The target is an ESAT-6-like protein.

Target sequence: MADLLQVNYDEMQGIIKMLETEKGDIEQLFQQTRQMAESLHGSQWVGEAADRFFGEMNSFVFPRTQKMIYALDVAAGVAKQIVQIINQADEETKGFFTGIGG

Starting minibinder sequence: MSPVEIFARLAERALEAGDVEDAAAFFLYAQALLLPEVLPSGDPEKYRAYVDWGPPSVADLTSPESVRRAIRELRELARRVQR

Structure prediction before any mutation:
Amino acid sequence: MADLLQVNYDEMQGIIKMLETEKGDIEQLFQQTRQMAESLHGSQWVGEAADRFFGEMNSFVFPRTQKMIYALDVAAGVAKQIVQIINQADEETKGFFTGIGG
Amino acid sequence: MSPVEIFARLAERALEAGDVEDAAAFFLYAQALLLPEVLPSGDPEKYRAYVDWGPPSVADLTSPESVRRAIRELRELARRVQR
Repeated sequence: MADLLQVNYDEMQGIIKMLETEKGDIEQLFQQTRQMAESLHGSQWVGEAADRFFGEMNSFVFPRTQKMIYALDVAAGVAKQIVQIINQADEETKGFFTGIGG
Repeated sequence: MSPVEIFARLAERALEAGDVEDAAAFFLYAQALLLPEVLPSGDPEKYRAYVDWGPPSVADLTSPESVRRAIRELRELARRVQR
């Protein structure tokens, strides 16, 4: 019983770490890409194709990327809440057996 | 893994989830990450390769097949321009 709960706990902690790492990596790239787009548009790349591309970046691509970053943050938060529930159940079980057995 | 490949894989994950619009957005993001390598003011061979590819816009990326093709083509271009 305790070994199975510890395995599920370790799996959930791994998932949290992966989600937080992915969110952080994407947030950093997002800030860098917005800065790059601002520096290129109207200076290093001009014309109708450039205007269309940066318009699509601002109106379509960046909003969806922000939504994904938010979703990763929410998923990590939910995973942390699940771990807290597991920890509470484990502590309550330990307290129960300590009070009965010893 | 490169920033281009990160977003190419995110586009593929969106396709697996059935979200063609997110897949298109993440593909276009990956394409944007190549722009410093393919500027008109930079290496003319790399710029020509980008122009000759004819990068797709949102209007071209309306089906899973169109996005998968775009991702494959983008990866091919990235191998040529990112050294």

All structures and binding changes described here come from computational predictions, not from measurements.

## Variant 1: p.Tyr29Leu

Binder Tyr29, in helix 2, lies against target Phe30, Thr33, Val61, Phe62 and Thr65, and hydrogen-bonds to Thr33 and the backbone of target Leu29 and Phe30. Introducing p.Tyr29Leu greatly raises predicted affinity, and this variant becomes the reference, the design on which further mutations are built and judged.

Leucine keeps the packing except at Phe62 and gives up the hydrogen bonds, while binder Asp19 gains a salt bridge to target Arg64. This largely nonpolar pocket may charge more for burying a hydroxyl than its hydrogen bonds repay.

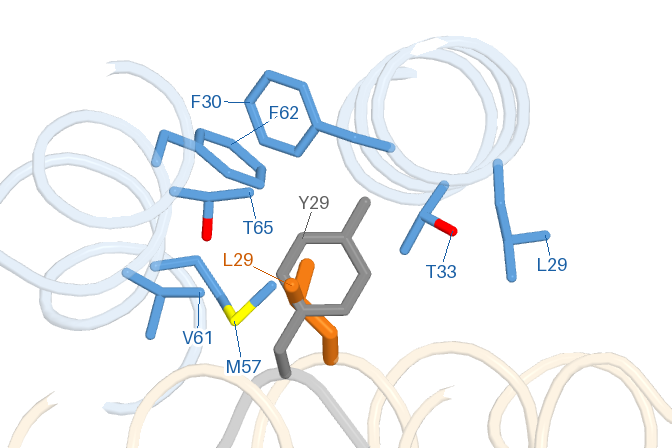
p.Tyr29Leu, with the old side chain gray, the new one orange, and target residues including Phe30, Thr33 and Val61 blue. Dashes in these pictures mark polar contacts in a single prediction; a bond that most other predictions lack is treated as absent in the text.

## Variant 2: p.Leu10Ala, p.Pro40Gly

Binder Leu10, in helix 1, touches target Ile26, and Pro40, in helix 2, touches target Trp45. This form is predicted to perform far worse than the reference and is dropped.

No reliable bound structure emerges. Shortening Leu10 plausibly removes useful hydrophobic packing, and glycine may loosen the helix, but the effects are not separated.

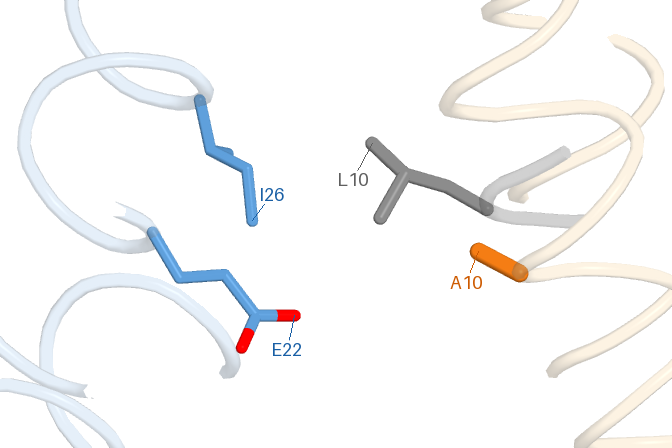
p.Leu10Ala beside target Glu22 and Ile26.

## Variant 3: p.Phe26Tyr, p.Leu29Phe

In binder helix 2, Phe26 meets target Ile26 and Met68, while Leu29 meets target Phe30, Thr33, Val61 and Thr65. The modelled interaction gains strength over the reference, and both mutations are carried forward.

Tyr26 retains only Met68, whereas Phe29 adds target Leu29 and Phe62. Binder Phe7 and Leu10 also pick up target Thr65 and Met68, respectively, though the Asp19 salt bridge goes. A ring without a hydroxyl probably suits the pocket at position 29, but Tyr26 may share the credit.

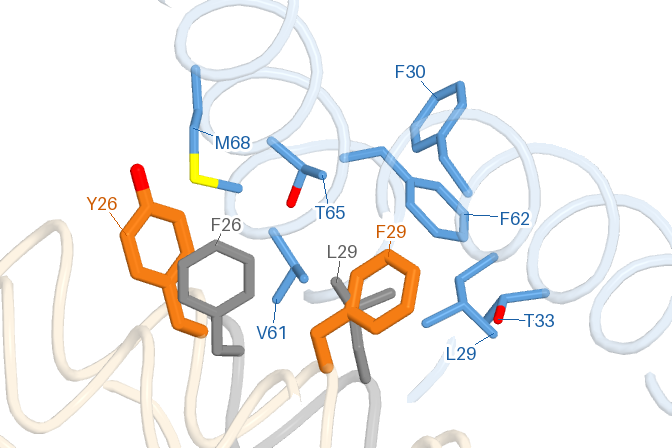
p.Phe26Tyr and p.Leu29Phe among target Phe30, Thr33, Phe62, Thr65 and Met68.

## Variant 4: p.Ala24Tyr

Binder Ala24, in helix 2, rests against target Phe60. The predicted interaction suffers badly with p.Ala24Tyr, so alanine stays.

The complex is too uncertain to assign contacts. A methyl group may let the helix approach Phe60 more closely than an aromatic ring allows.

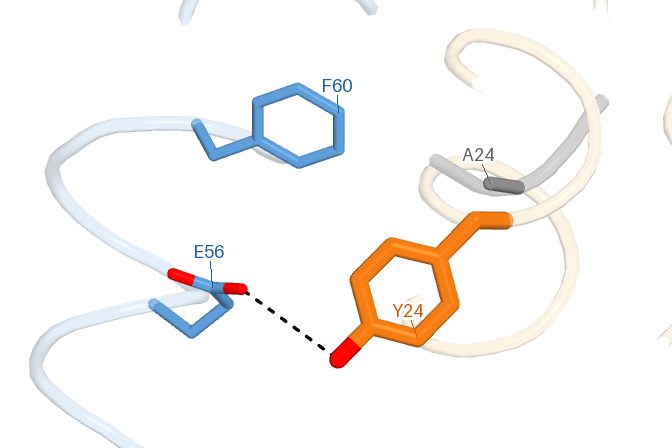
p.Ala24Tyr near target Glu56 and Phe60.

## Variant 5: p.Tyr26Ile, p.Ala32Leu, p.Pro40Met

Along binder helix 2, Tyr26 touches target Met68, Ala32 sits against target Phe53 and Met57, and Pro40 now has no consistent partner. What these mutations produce is much weaker predicted binding, and none is kept.

The binder cannot be placed with confidence. Leucine may overfill the space at position 32, and β-branched isoleucine may fit poorly at 26, but no single mutation can be blamed.

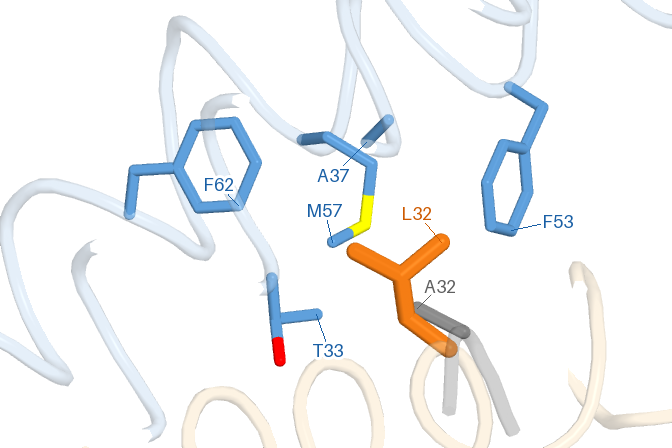
p.Ala32Leu facing target Thr33, Ala37, Phe53, Met57 and Phe62.

## Variant 6: p.Val58Ser

Val58, in a binder loop, leans on target Glu56 and Phe60 and makes a backbone hydrogen bond to Glu56. In predicted binding, the p.Val58Ser variant is impaired, and the reference stands.

Serine keeps the backbone bond and the Phe60 contact, but trades packing against Glu56 for another hydrogen bond to it. Nonpolar bulk seems worth more here than a polar bond that competes with water.

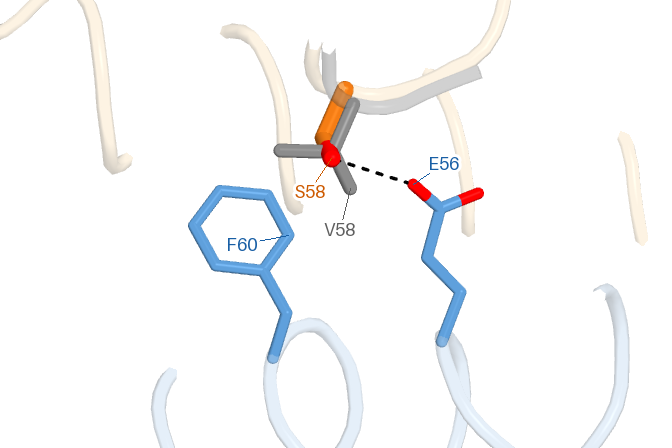
p.Val58Ser beside target Glu56 and Phe60.

## Variant 7: p.Pro56Arg

Binder Pro56 is a loop residue without lasting target contact. Introducing p.Pro56Arg leaves predicted affinity about the same, and the reference is retained.

Arginine finds no stable partner either, which probably explains the neutral result. A new contact between binder Leu35 and target Met36 brings no evident benefit.

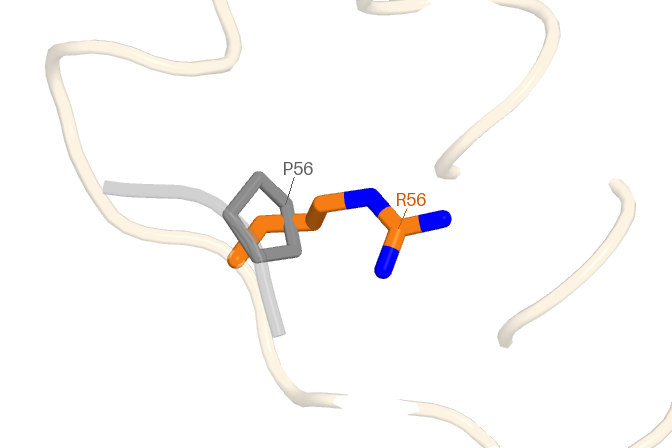
p.Pro56Arg, with no target residue near enough to draw.

## Variant 8: p.Phe7Leu, p.Ala24Phe

Binder Phe7, in helix 1, contacts target Leu29 and Thr65, and binder Ala24 contacts target Phe60. Against the target, this form is computed to perform far worse than the reference and is set aside.

No dependable arrangement is found. Another large loss with a ring at position 24 supports the idea of crowding, although shrinking Phe7 could contribute.

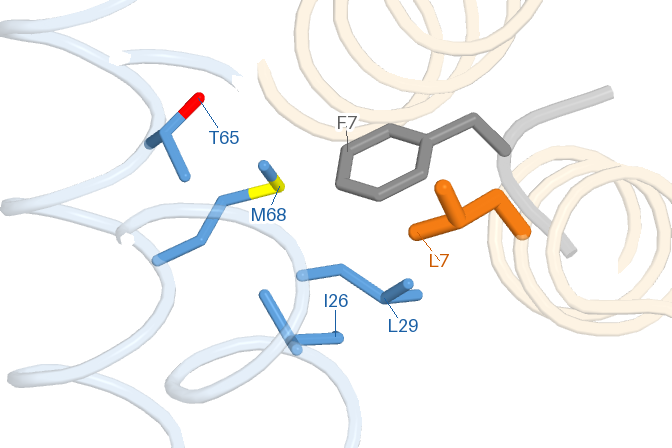
p.Phe7Leu among target Ile26, Leu29, Thr65 and Met68.

## Variant 9: p.Phe29Ile

Binder Phe29 occupies the pocket lined by target Leu29, Phe30, Thr33, Val61, Phe62 and Thr65. With p.Phe29Ile, the modelled interaction loses much of its strength, so phenylalanine remains.

The new contacts cannot be trusted. Since leucine is accommodated here, hydrophobicity alone appears insufficient: isoleucine branches next to the backbone and may be the wrong shape to reach into the pocket.

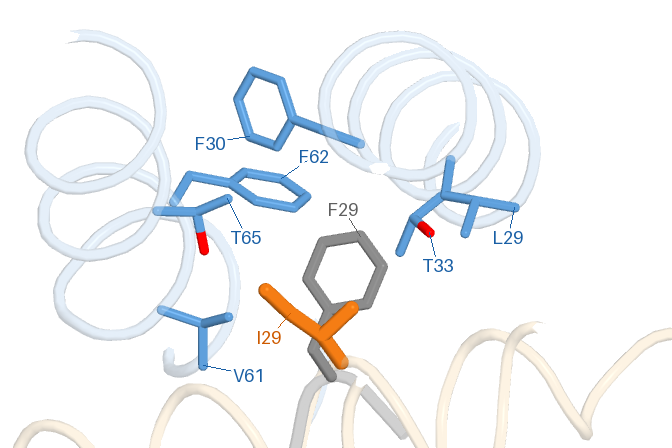
p.Phe29Ile among target Leu29, Phe30, Thr33, Val61, Phe62 and Thr65.

## Variant 10: p.Ala78Val

Binder Ala78, in helix 4, makes no persistent target contact. The predicted interaction is essentially unaffected by p.Ala78Val, which is not adopted.

Valine likewise stays out of the interface, so it presumably has little to influence.

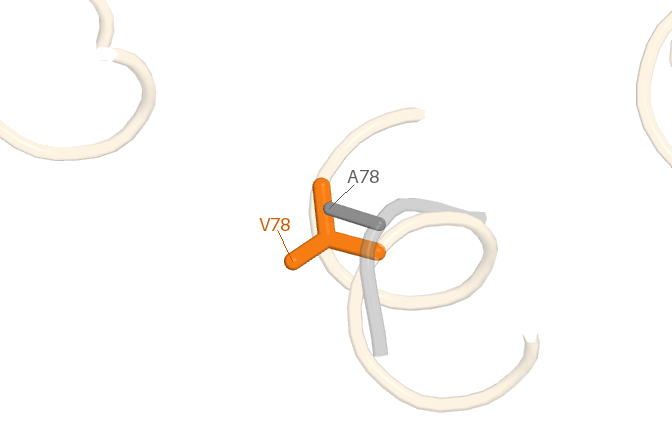
p.Ala78Val, with no target residue close enough to show.

## Variant 11: p.Val58Leu

Binder Val58 touches target Glu56 and Phe60, with its backbone bonded to Glu56. What p.Val58Leu produces is roughly unaltered predicted binding, and valine stays.

Leucine preserves these interactions, although binder Ala24 and Leu28 lose touch with Phe60. Taken with serine, this suggests the site prefers a nonpolar side chain but allows some variation in size.

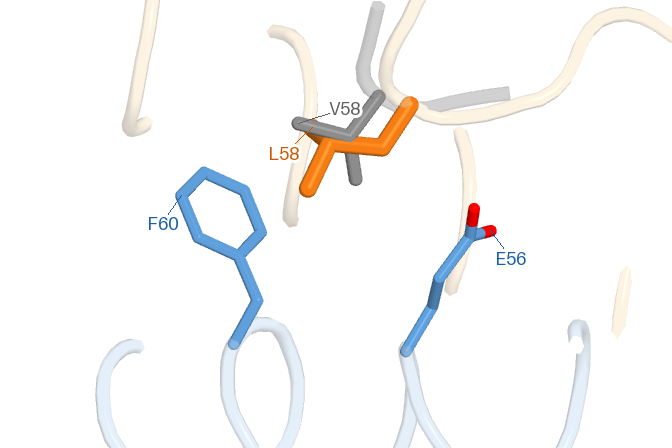
p.Val58Leu against target Glu56 and Phe60.

## Variant 12: p.Ala8Leu, p.Pro36Phe

Binder Ala8, in helix 1, has no regular target partner, while Pro36, in helix 2, touches target Met36. In predicted binding this variant is about unchanged, and the reference holds.

Leu8 remains unengaged. Phe36 keeps Met36 and extends to target Thr33, Ala37, Leu40 and Phe53, while binder Leu39 loses target Leu40. That loss or Leu8 might offset the added packing, but the contacts do not settle this.

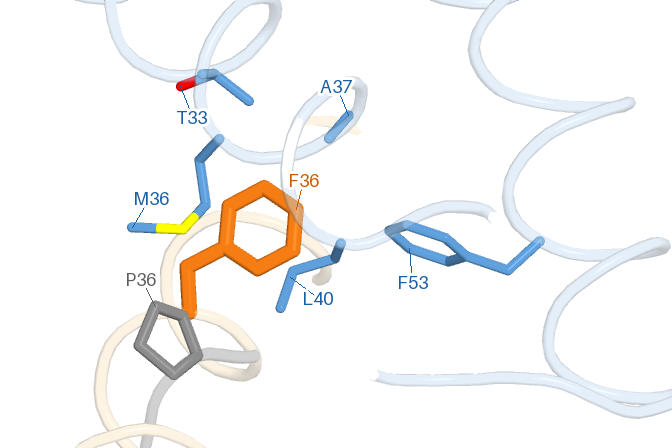
p.Pro36Phe among target Thr33, Met36, Ala37, Leu40 and Phe53.

## Variant 13: p.Leu28Phe, p.Phe29Pro, p.Ser41Trp

In binder helix 2, Leu28 lies against target Phe60 and Val61, Phe29 fills its pocket, and Ser41 grazes target Gln44. Introducing these mutations sharply lowers predicted affinity, and all are discarded.

No credible complex results. Proline is a likely culprit, since it removes the ring and a backbone hydrogen bond within the helix, though either bulky substitution could also interfere.

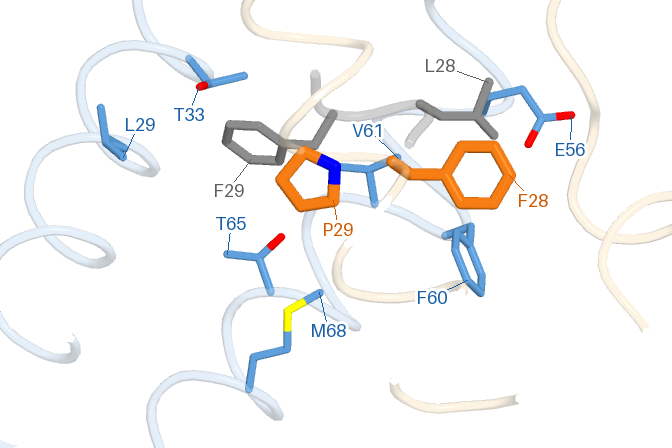
p.Leu28Phe and p.Phe29Pro near target Thr33, Phe60, Val61 and Thr65.

## Variant 14: p.Pro36Ala

Binder Pro36 touches target Met36. The p.Pro36Ala form is predicted to perform far worse than the reference and is not kept.

Its placement is uncertain, and proline's modest contact does not explain so large a loss. Alanine may supply neither the helix geometry of proline nor the compensating bulk of phenylalanine.

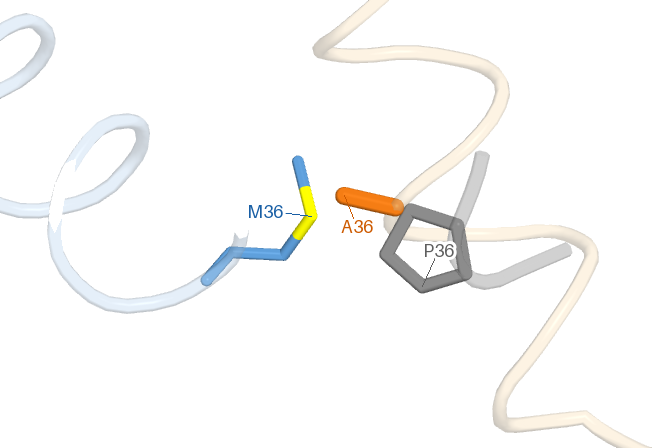
p.Pro36Ala beside target Met36.

## Variant 15: p.Pro36Phe, p.Pro40Gly, p.Pro56Arg

Of these binder prolines, only Pro36 consistently touches the target, at Met36. The modelled interaction gains strength over the reference, and all three mutations are carried forward.

Phe36 spreads across target Thr33, Met36, Ala37 and Phe53, and Tyr47, in binder helix 3, gains a hydrogen bond to target Trp45. Gly40 and Arg56 make no lasting contacts. Because Phe36 and Arg56 each appear in a neutral variant, the gain may depend on the combination, perhaps with glycine letting helix 2 adjust around the new ring.

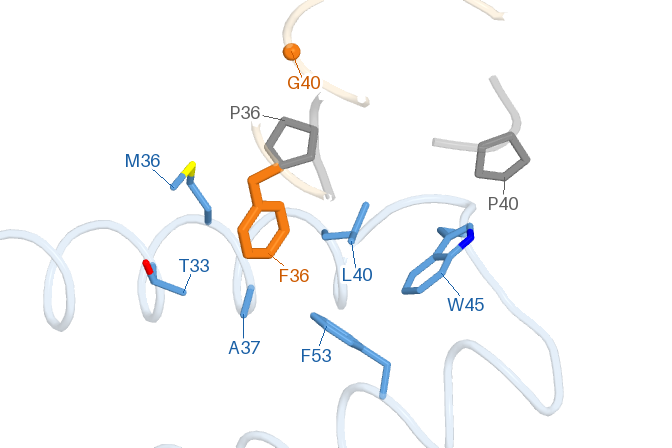
p.Pro36Phe and p.Pro40Gly near target Thr33, Met36, Ala37, Trp45 and Phe53.

## Variant 16: p.Pro3Val

Binder Pro3, at the start of helix 1, rests on target Leu29. The predicted interaction suffers with p.Pro3Val, so proline stays.

Valine touches the same residue, leaving the loss unexplained by contacts. Proline often favors a helix's first turn and may help position this one.

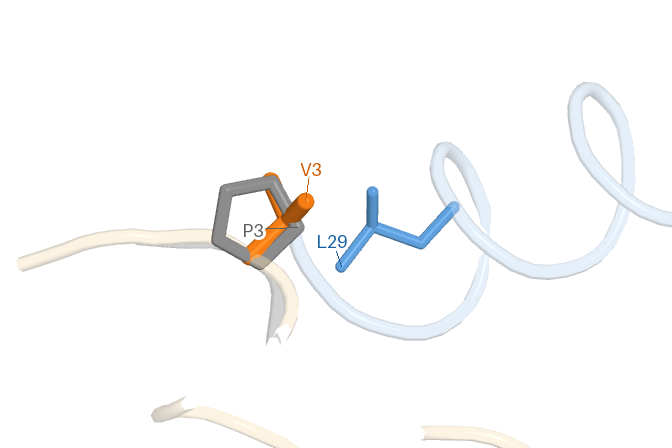
p.Pro3Val beside target Leu29.

## What the predictions favor

The best design is variant 15, predicted to bind far better than the start through a confidently modelled interface. It carries p.Phe26Tyr, p.Tyr29Phe, p.Pro36Phe, p.Pro40Gly and p.Pro56Arg.

Final sequence: MSPVEIFARLAERALEAGDVEDAAAYFLFAQALLLFEVLGSGDPEKYRAYVDWGPRSVADLTSPESVRRAIRELRELARRVQR

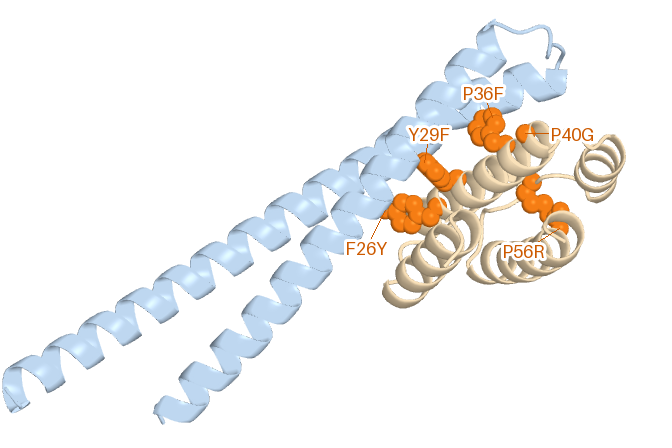
The final complex, with the target pale blue, the binder pale orange, and side chains that differ from the start as orange spheres.

The predictions favor a closely fitted hydrophobic face on binder helix 2. Position 29 does best with phenylalanine, tested alongside Tyr26, and also accepts leucine. Alanines at 24 and 32 appear to leave room for target Phe60 and Phe53. Position 36 accepts proline or phenylalanine, with the latter favored in combination with Gly40 and Arg56.

Around this face, binder Pro3, Phe7 and Leu10 cover target Ile26, Leu29, Thr65 and Met68, and position 58 favors valine or leucine against target Glu56 and Phe60. Salt bridges link binder Arg13 to target Glu22, and binder Glu21 and Asp22 to target Arg64, though their value is untested.

The predictions disfavor tyrosine, isoleucine and probably proline at binder position 29, aromatic rings at 24, alanine at 36, serine at 58 and valine at 3. Shrinking positions 7 or 10 and enlarging 32 also look risky, although that evidence comes only from combined mutations.